# Designing an antibody Fv against the bacterial copper chaperone CopZ

Target, CopZ: MEKVKLNVKGMSCQHCVKAVESALEAIDGVSSVKVKLSSGTAVVLYDGAKTNVGALKAAINAQGYQAE

Starting Fv, with heavy (HC) and light (LC) chains each numbered sequentially: VH: QVQLVQSGAELKKPGSSVKVSCKASGYIDEFFQINWVKQAPGQGLEWIGRIYLDDGVTHYNQDFKDKATLTVDKSTNTAYMELSSLRSEDTAVYYCARTEHRALFDWGQGTLVTVSS VL: DIQMTQSPSTLSASVGDRVTITCKASENVGSRLSWYQQKPGKAPKLLIYGGSTLHTGVPSRFSGSGSGTDFTLTISSLQPDDFATYYCGQAKKLPWTFGQGTKVEVK

Here is the predicted structure of the unmutated complex.
């Protein structure tokens, strides 16, 4: 299991947090997600054999937020 | 490793409310979330919602959004579920359970809530 | 919501029997399916997660298989301790949902 902390720009409400969380949780290989509105971050625990940081960022971007 | 200890059984009248506690001990990280599950007498399992211990972020089953309110006290690692406007169909055992690997790994012992006239 | 349908609802078996319980999801849940055992008056206990991964301390006579929509819990040789109700549960999509249960009882 690998762990990454992503900075997520554009989250302004709890609805945004839930959208990012749902998008990340939908990815095969993602085990745990914690999205924090206050710090604008998403922490993800994932299986590096099934997914990667690029795919995680792409999922966040697809929801309309910038992942760094 | 992780233990969840729930508050004791409650006998309530219709129209009142009840607050059930779930105290977590053991290893607690930023992913630590408590789920609440209803089991009415002789029935299966129904997911109510979940809450993160870290910051109290919640997700609710739509069927329970006007019935249940989930809160946390981070200083005591305790999650709470309040059931409002109690009716006889709210009579059930209520479990708290911790998520790990997208499954319910650790379960509290259950809290029986009985609603009777 | 994803509906979870278990078969059979009740199963009569003897010690030593091979027991098979199936769980069907109304949508693809990938491998995000778990199996739980519950005895009267007790909380459910996790047996299998990720479709097929045996939880720590669970006897090896329990196994899980399947992915997507069709899943199976197998008890290779039923023991006296295994008479209980079994539930499947999906964690692909909120709300998390459970099958209606399968009661395994003495023949």

All structures and binding effects described here are computed estimates that have yet to be tested by experiment.

## CDR-L1 and CDR-H1

Step 1. What does LC R32K, in CDR-L1, do?

Prediction: It underperforms the starting design in silico, so the start remains the incumbent, the best design so far. Like arginine, the lysine hydrogen-bonds to the backbone of target E25, I27 and V30. It also packs against target A26, as does LC K92, and HC H101 gains a hydrogen bond to target S31. These contacts do not explain the decline.

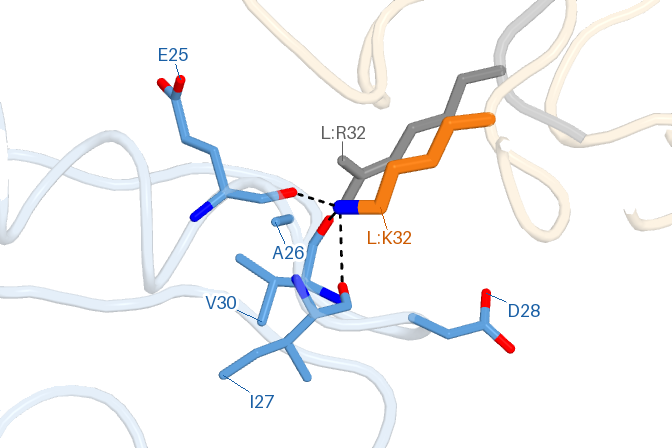
LC R32K, with the old side chain gray, the new one orange, and target E25, A26, I27, D28 and V30 blue. Only one of the repeated predictions is pictured each time, with dashes for its possible hydrogen bonds; the description keeps to bonds found in a majority of the models.

Step 2. How does HC E30T, in CDR-H1, fare with LC R32V?

Prediction: The pair underperforms by a wide margin in silico and yields no reliable pose. Threonine cannot reproduce the salt bridge from HC E30 to target K3, and valine's side chain cannot donate hydrogen bonds to the target backbone. Either loss could be responsible.

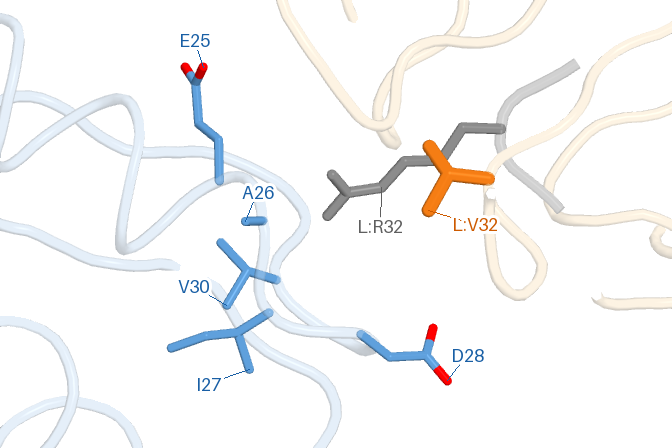
LC R32V beside target E25, A26, I27, D28 and V30.

## CDR-H2 and the neighboring loops

Step 3. What follows from HC R50S with HC D55L, both in CDR-H2?

Prediction: This variant greatly underperforms in silico and cannot be placed on the target with confidence. In the incumbent, HC R50 forms salt bridges with target E21 and E25, and HC D55 with target K34. Removing complementary charges probably hurts, though their separate contributions are unknown.

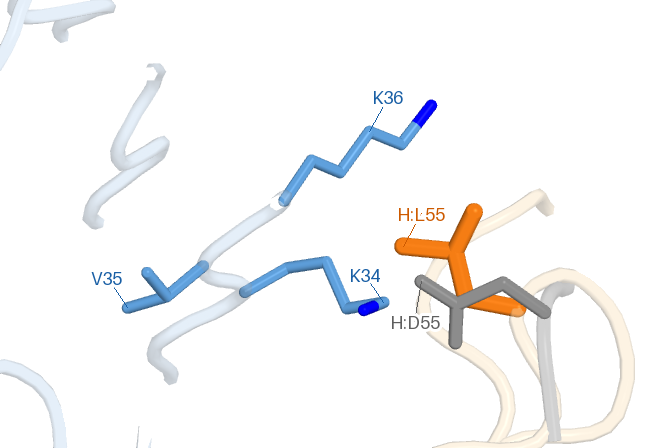
HC D55L, overlaid on the earlier design's pose, with target K34, V35 and K36.

Step 4. What about HC Y52Q with HC H59N?

Prediction: Together they underperform in silico. HC Q52 still lies against target K34 but lacks the tyrosine's hydrogen bonds to E21 and the V33 backbone. HC N59 keeps the bond to target E21 but no longer packs on K18. HC E30 gains a backbone bond to target K34, while HC D55 loses its salt bridge and HC F31 its contact with target V33, plausibly a poor trade.

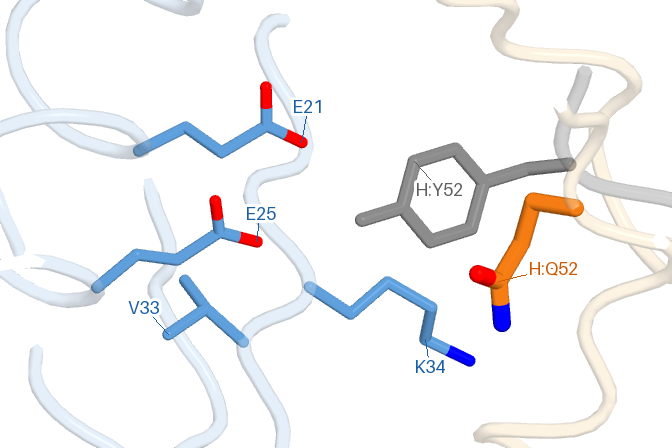
HC Y52Q near target E21, E25, V33 and K34.

Step 5. How does HC V57H, in CDR-H2, combine with LC R32K?

Prediction: The combination heavily underperforms in silico. Where valine only grazes target Q14 and K34, histidine hydrogen-bonds to E21 and packs against K34. LC K32 keeps the backbone bonds and adds contact with target A26. However, HC Y52 loses its bond to target E21 and HC T58 its backbone bond to target K18, suggesting that CDR-H2 is unsettled.

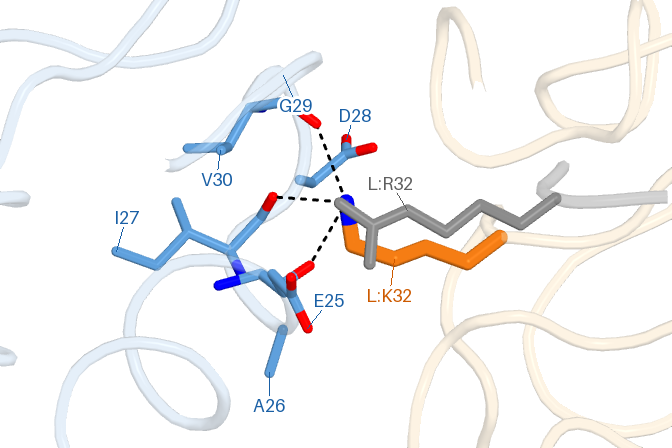
LC R32K with target residues E25 through V30.

Step 6. And HC V57H alone?

Prediction: It underperforms in silico, though less severely than the pair. Histidine again hydrogen-bonds to target E21, which HC R50, Y52 and H59 already engage. Another polar partner may add little to repay the cost of shedding its water.

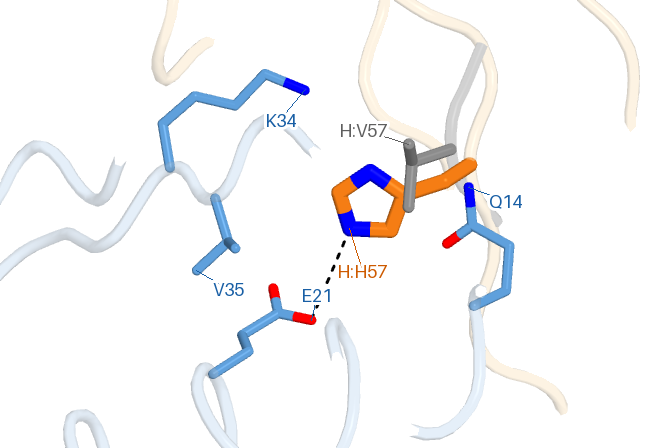
HC V57H among target Q14, E21, K34 and V35.

Step 7. What happens with HC E30F and HC Y52L?

Prediction: The incumbent stays, as this pair underperforms in silico. HC F30 gives up the salt bridge to target K3 for packing on K34 and V43 and a backbone bond to K34. HC L52 touches target K34 but lacks the tyrosine's hydrogen bonds, and HC D55 loses its salt bridge. The added packing apparently fails to replace these polar contacts.

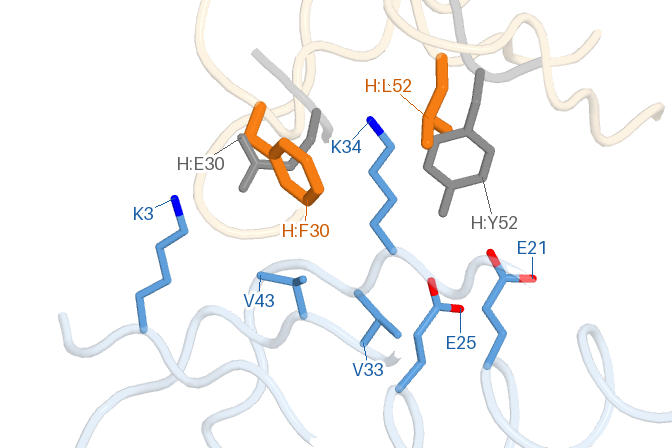
HC E30F and HC Y52L with target K3, E21, E25, V33, K34 and V43.

## CDR-H3, CDR-H2 and CDR-L1

Step 8. What does HC R102M do in CDR-H3?

Prediction: It outperforms the incumbent in silico and is carried forward. Methionine keeps the packing against target E25 without arginine's salt bridge. Hydrogen bonds appear from HC H101 to target S31 and from LC S31 to target D28. Since HC R50 already pairs with target E25, a flexible, uncharged neighbor may fit better than another cation.

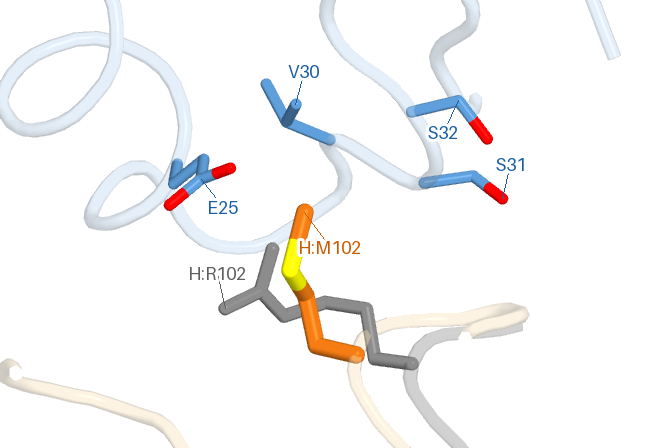
HC R102M beside target E25, V30, S31 and S32.

Step 9. How do HC V57L and LC G30V, in CDR-L1, fare?

Prediction: In silico, they underperform the new incumbent. The longer HC L57 reaches target K18 and packs against it, while LC position 30 makes no lasting contact as either glycine or valine. The contacts leave the decline unexplained.

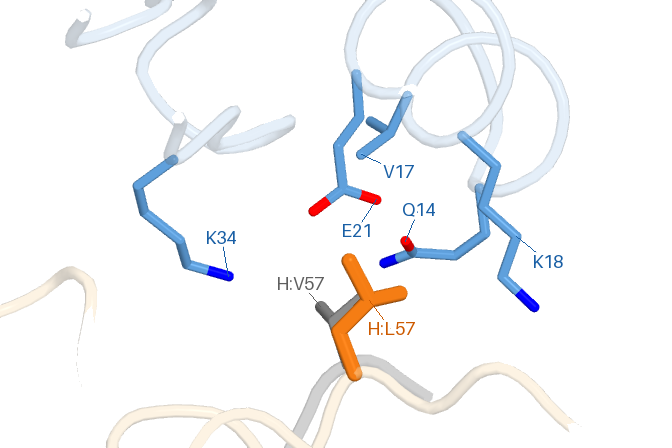
HC V57L with target Q14, V17, K18, E21 and K34.

Step 10. What if LC G30V accompanies HC D54E, in CDR-H2?

Prediction: The variant is about level with the incumbent in silico and is not kept. Glutamate preserves aspartate's salt bridge to target K36, as expected for an exchange of acids. LC V30 now rests against target D28, with no net gain for the pair.

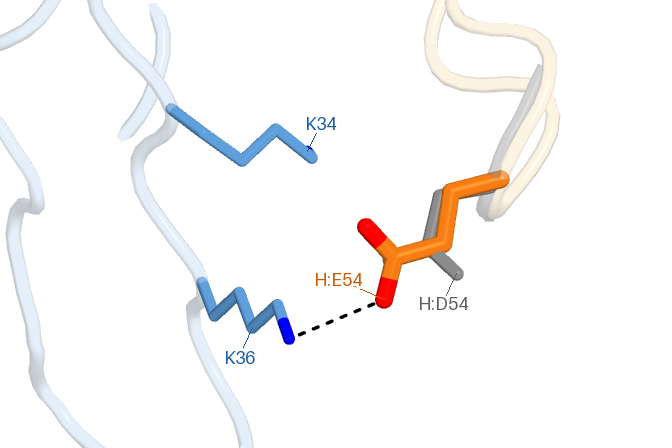
HC D54E near target K34 and K36.

Step 11. What comes of HC Y52D with HC V57L?

Prediction: This pair outperforms in silico, and both edits join the incumbent. HC D52 trades the tyrosine's packing and hydrogen bonds for a salt bridge to target K34, despite lying near the like-charged E21. HC D54 also pairs with target K34, and HC L57 packs on target K18. Surrounding a lysine with acids could offer what glutamine and leucine at HC 52 cannot, but neither edit is tested alone.

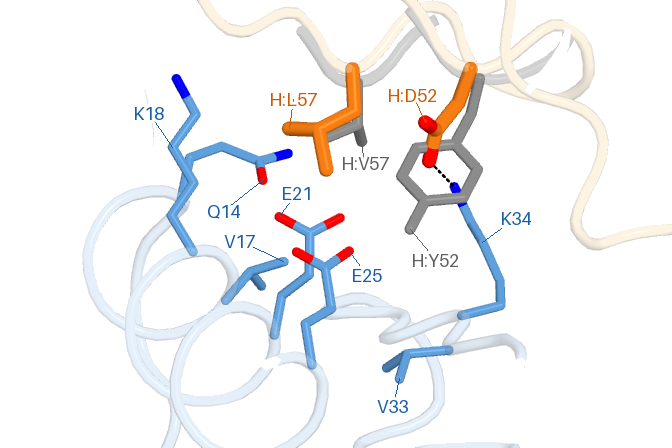
HC Y52D and HC V57L with target Q14, V17, K18, E21, E25, V33 and K34.

## CDR-L1 and the heavy-chain loops

Step 12. How does HC H101E, in CDR-H3, fare with LC R32Q?

Prediction: The pair underperforms sharply in silico. HC E101 only brushes target M1 and S31, losing histidine's hydrogen bond to S31. LC Q32 touches target A26 and keeps the backbone bond to E25, but not those to I27 and V30. HC E30 and F31 also lose contact with target K3, so the disturbance seems to spread beyond the edited sites.

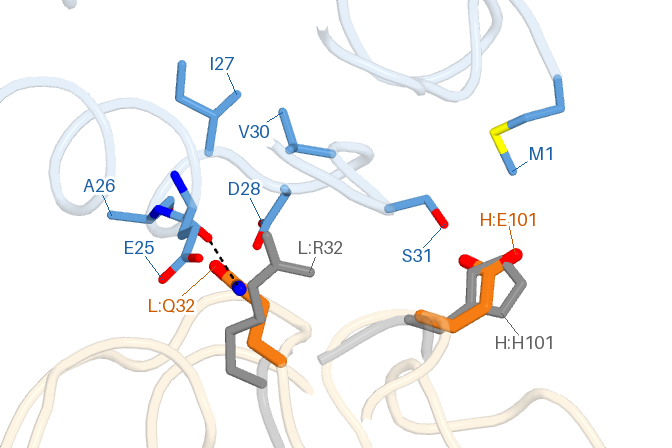
LC R32Q and HC H101E with target M1, E25, A26, I27, D28, V30 and S31.

Step 13. What does LC R32Y do alone?

Prediction: Tyrosine underperforms by a large margin in silico. It retains hydrogen bonds to the backbone of target E25, I27 and V30 and packs on D28, so lost bonds are not the explanation. Backbone carbonyls at the end of a helix carry partial negative charge and may favor a flexible cation over a neutral ring.

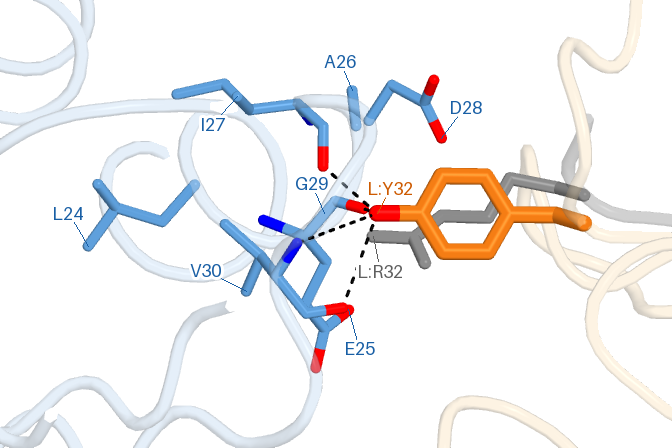
LC R32Y with target residues L24 through V30.

Step 14. What happens when LC G30V and LC R32K come together?

Prediction: They outperform the incumbent in silico, and both are kept. LC V30 packs against target D28. LC K32 preserves the positive charge and backbone bonds while packing on target E25 and A26. LC S31 gains a bond to target K50 and HC M102 touches target S31, though LC K92 loses a bond to the target A26 backbone. Neither edit brings a gain in earlier variants, so the benefit may depend on their pairing or on the altered heavy chain.

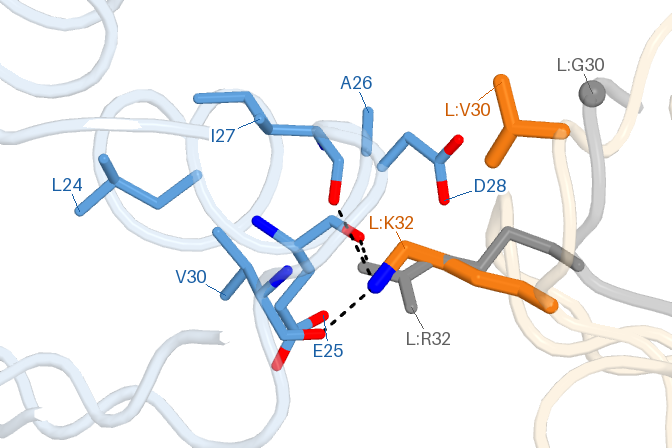
LC R32K and LC G30V with target L24, E25, A26, I27, D28 and V30.

Step 15. What about HC F31P, in CDR-H1, with LC K32F?

Prediction: This variant drastically underperforms in silico, and no dependable pose emerges. HC F31 covers target K3, S32, V33, K34, V43 and L45, a strand surface that the small, rigid proline is unlikely to span. Phenylalanine at LC 32 has neither lysine's charge nor its hydrogen-bonding tip. Either edit could account for the result.

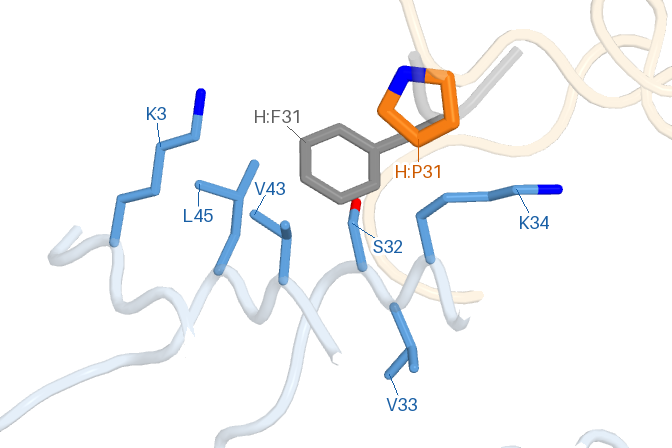
HC F31P, overlaid on the earlier design's pose, with target K3, S32, V33, K34, V43 and L45.

Step 16. What does HC D54S do?

Prediction: It roughly matches the incumbent in silico and is not adopted. Serine gives up the packing and salt bridge with target K34, barely reaching it. HC D52 and D55 also pair with that lysine, which may make this acid dispensable.

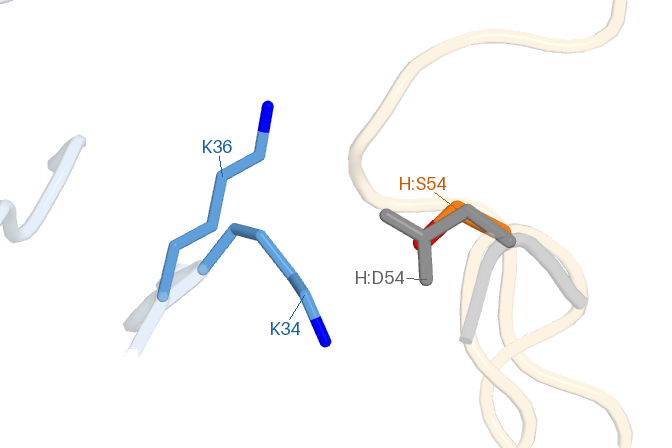
HC D54S near target K34 and K36.

## The whole interface

The best design comes from step 14 and carries HC Y52D, V57L and R102M with LC G30V and R32K. It far outperforms the start in silico, and its interface is predicted with confidence.

Final sequence: VH: QVQLVQSGAELKKPGSSVKVSCKASGYIDEFFQINWVKQAPGQGLEWIGRIDLDDGLTHYNQDFKDKATLTVDKSTNTAYMELSSLRSEDTAVYYCARTEHMALFDWGQGTLVTVSS VL: DIQMTQSPSTLSASVGDRVTITCKASENVVSKLSWYQQKPGKAPKLLIYGGSTLHTGVPSRFSGSGSGTDFTLTISSLQPDDFATYYCGQAKKLPWTFGQGTKVEVK

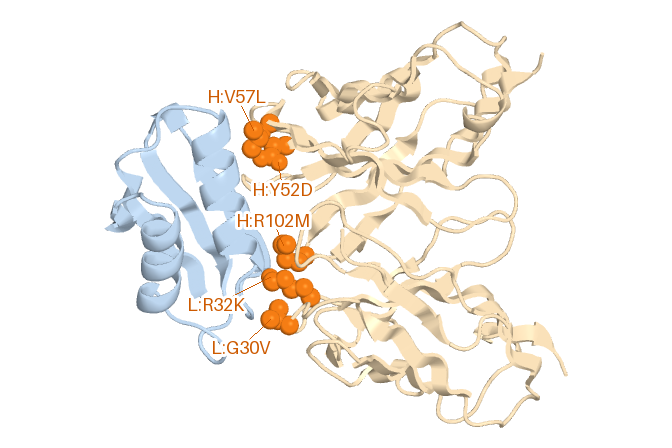
The final complex, with the target pale blue, the binder pale orange, and side chains that differ from the start as orange spheres.

The predictions favor a cation at LC 32, facing the backbone of target E25, I27 and V30. Arginine or lysine serves, depending on context, while every variant with a neutral residue there falls far behind. They also favor complementary charges: HC R50 for target E21 and E25, HC D52 and D55 for target K34, and HC E30 for target K3. HC F31 supplies a broad aromatic surface against the target's strands, and HC H59 and H101 hydrogen-bond to target E21 and S31. Support for these heavy-chain positions comes from contacts and paired edits only.

At HC 102, methionine is favored over arginine. HC L57 against target K18 and LC V30 against target D28 suit the best design but bring no gain in other combinations, while HC 54 tolerates serine. The predictions argue against histidine at HC 57, against stripping several charged partners at once, and against assuming that more contacts mean tighter binding.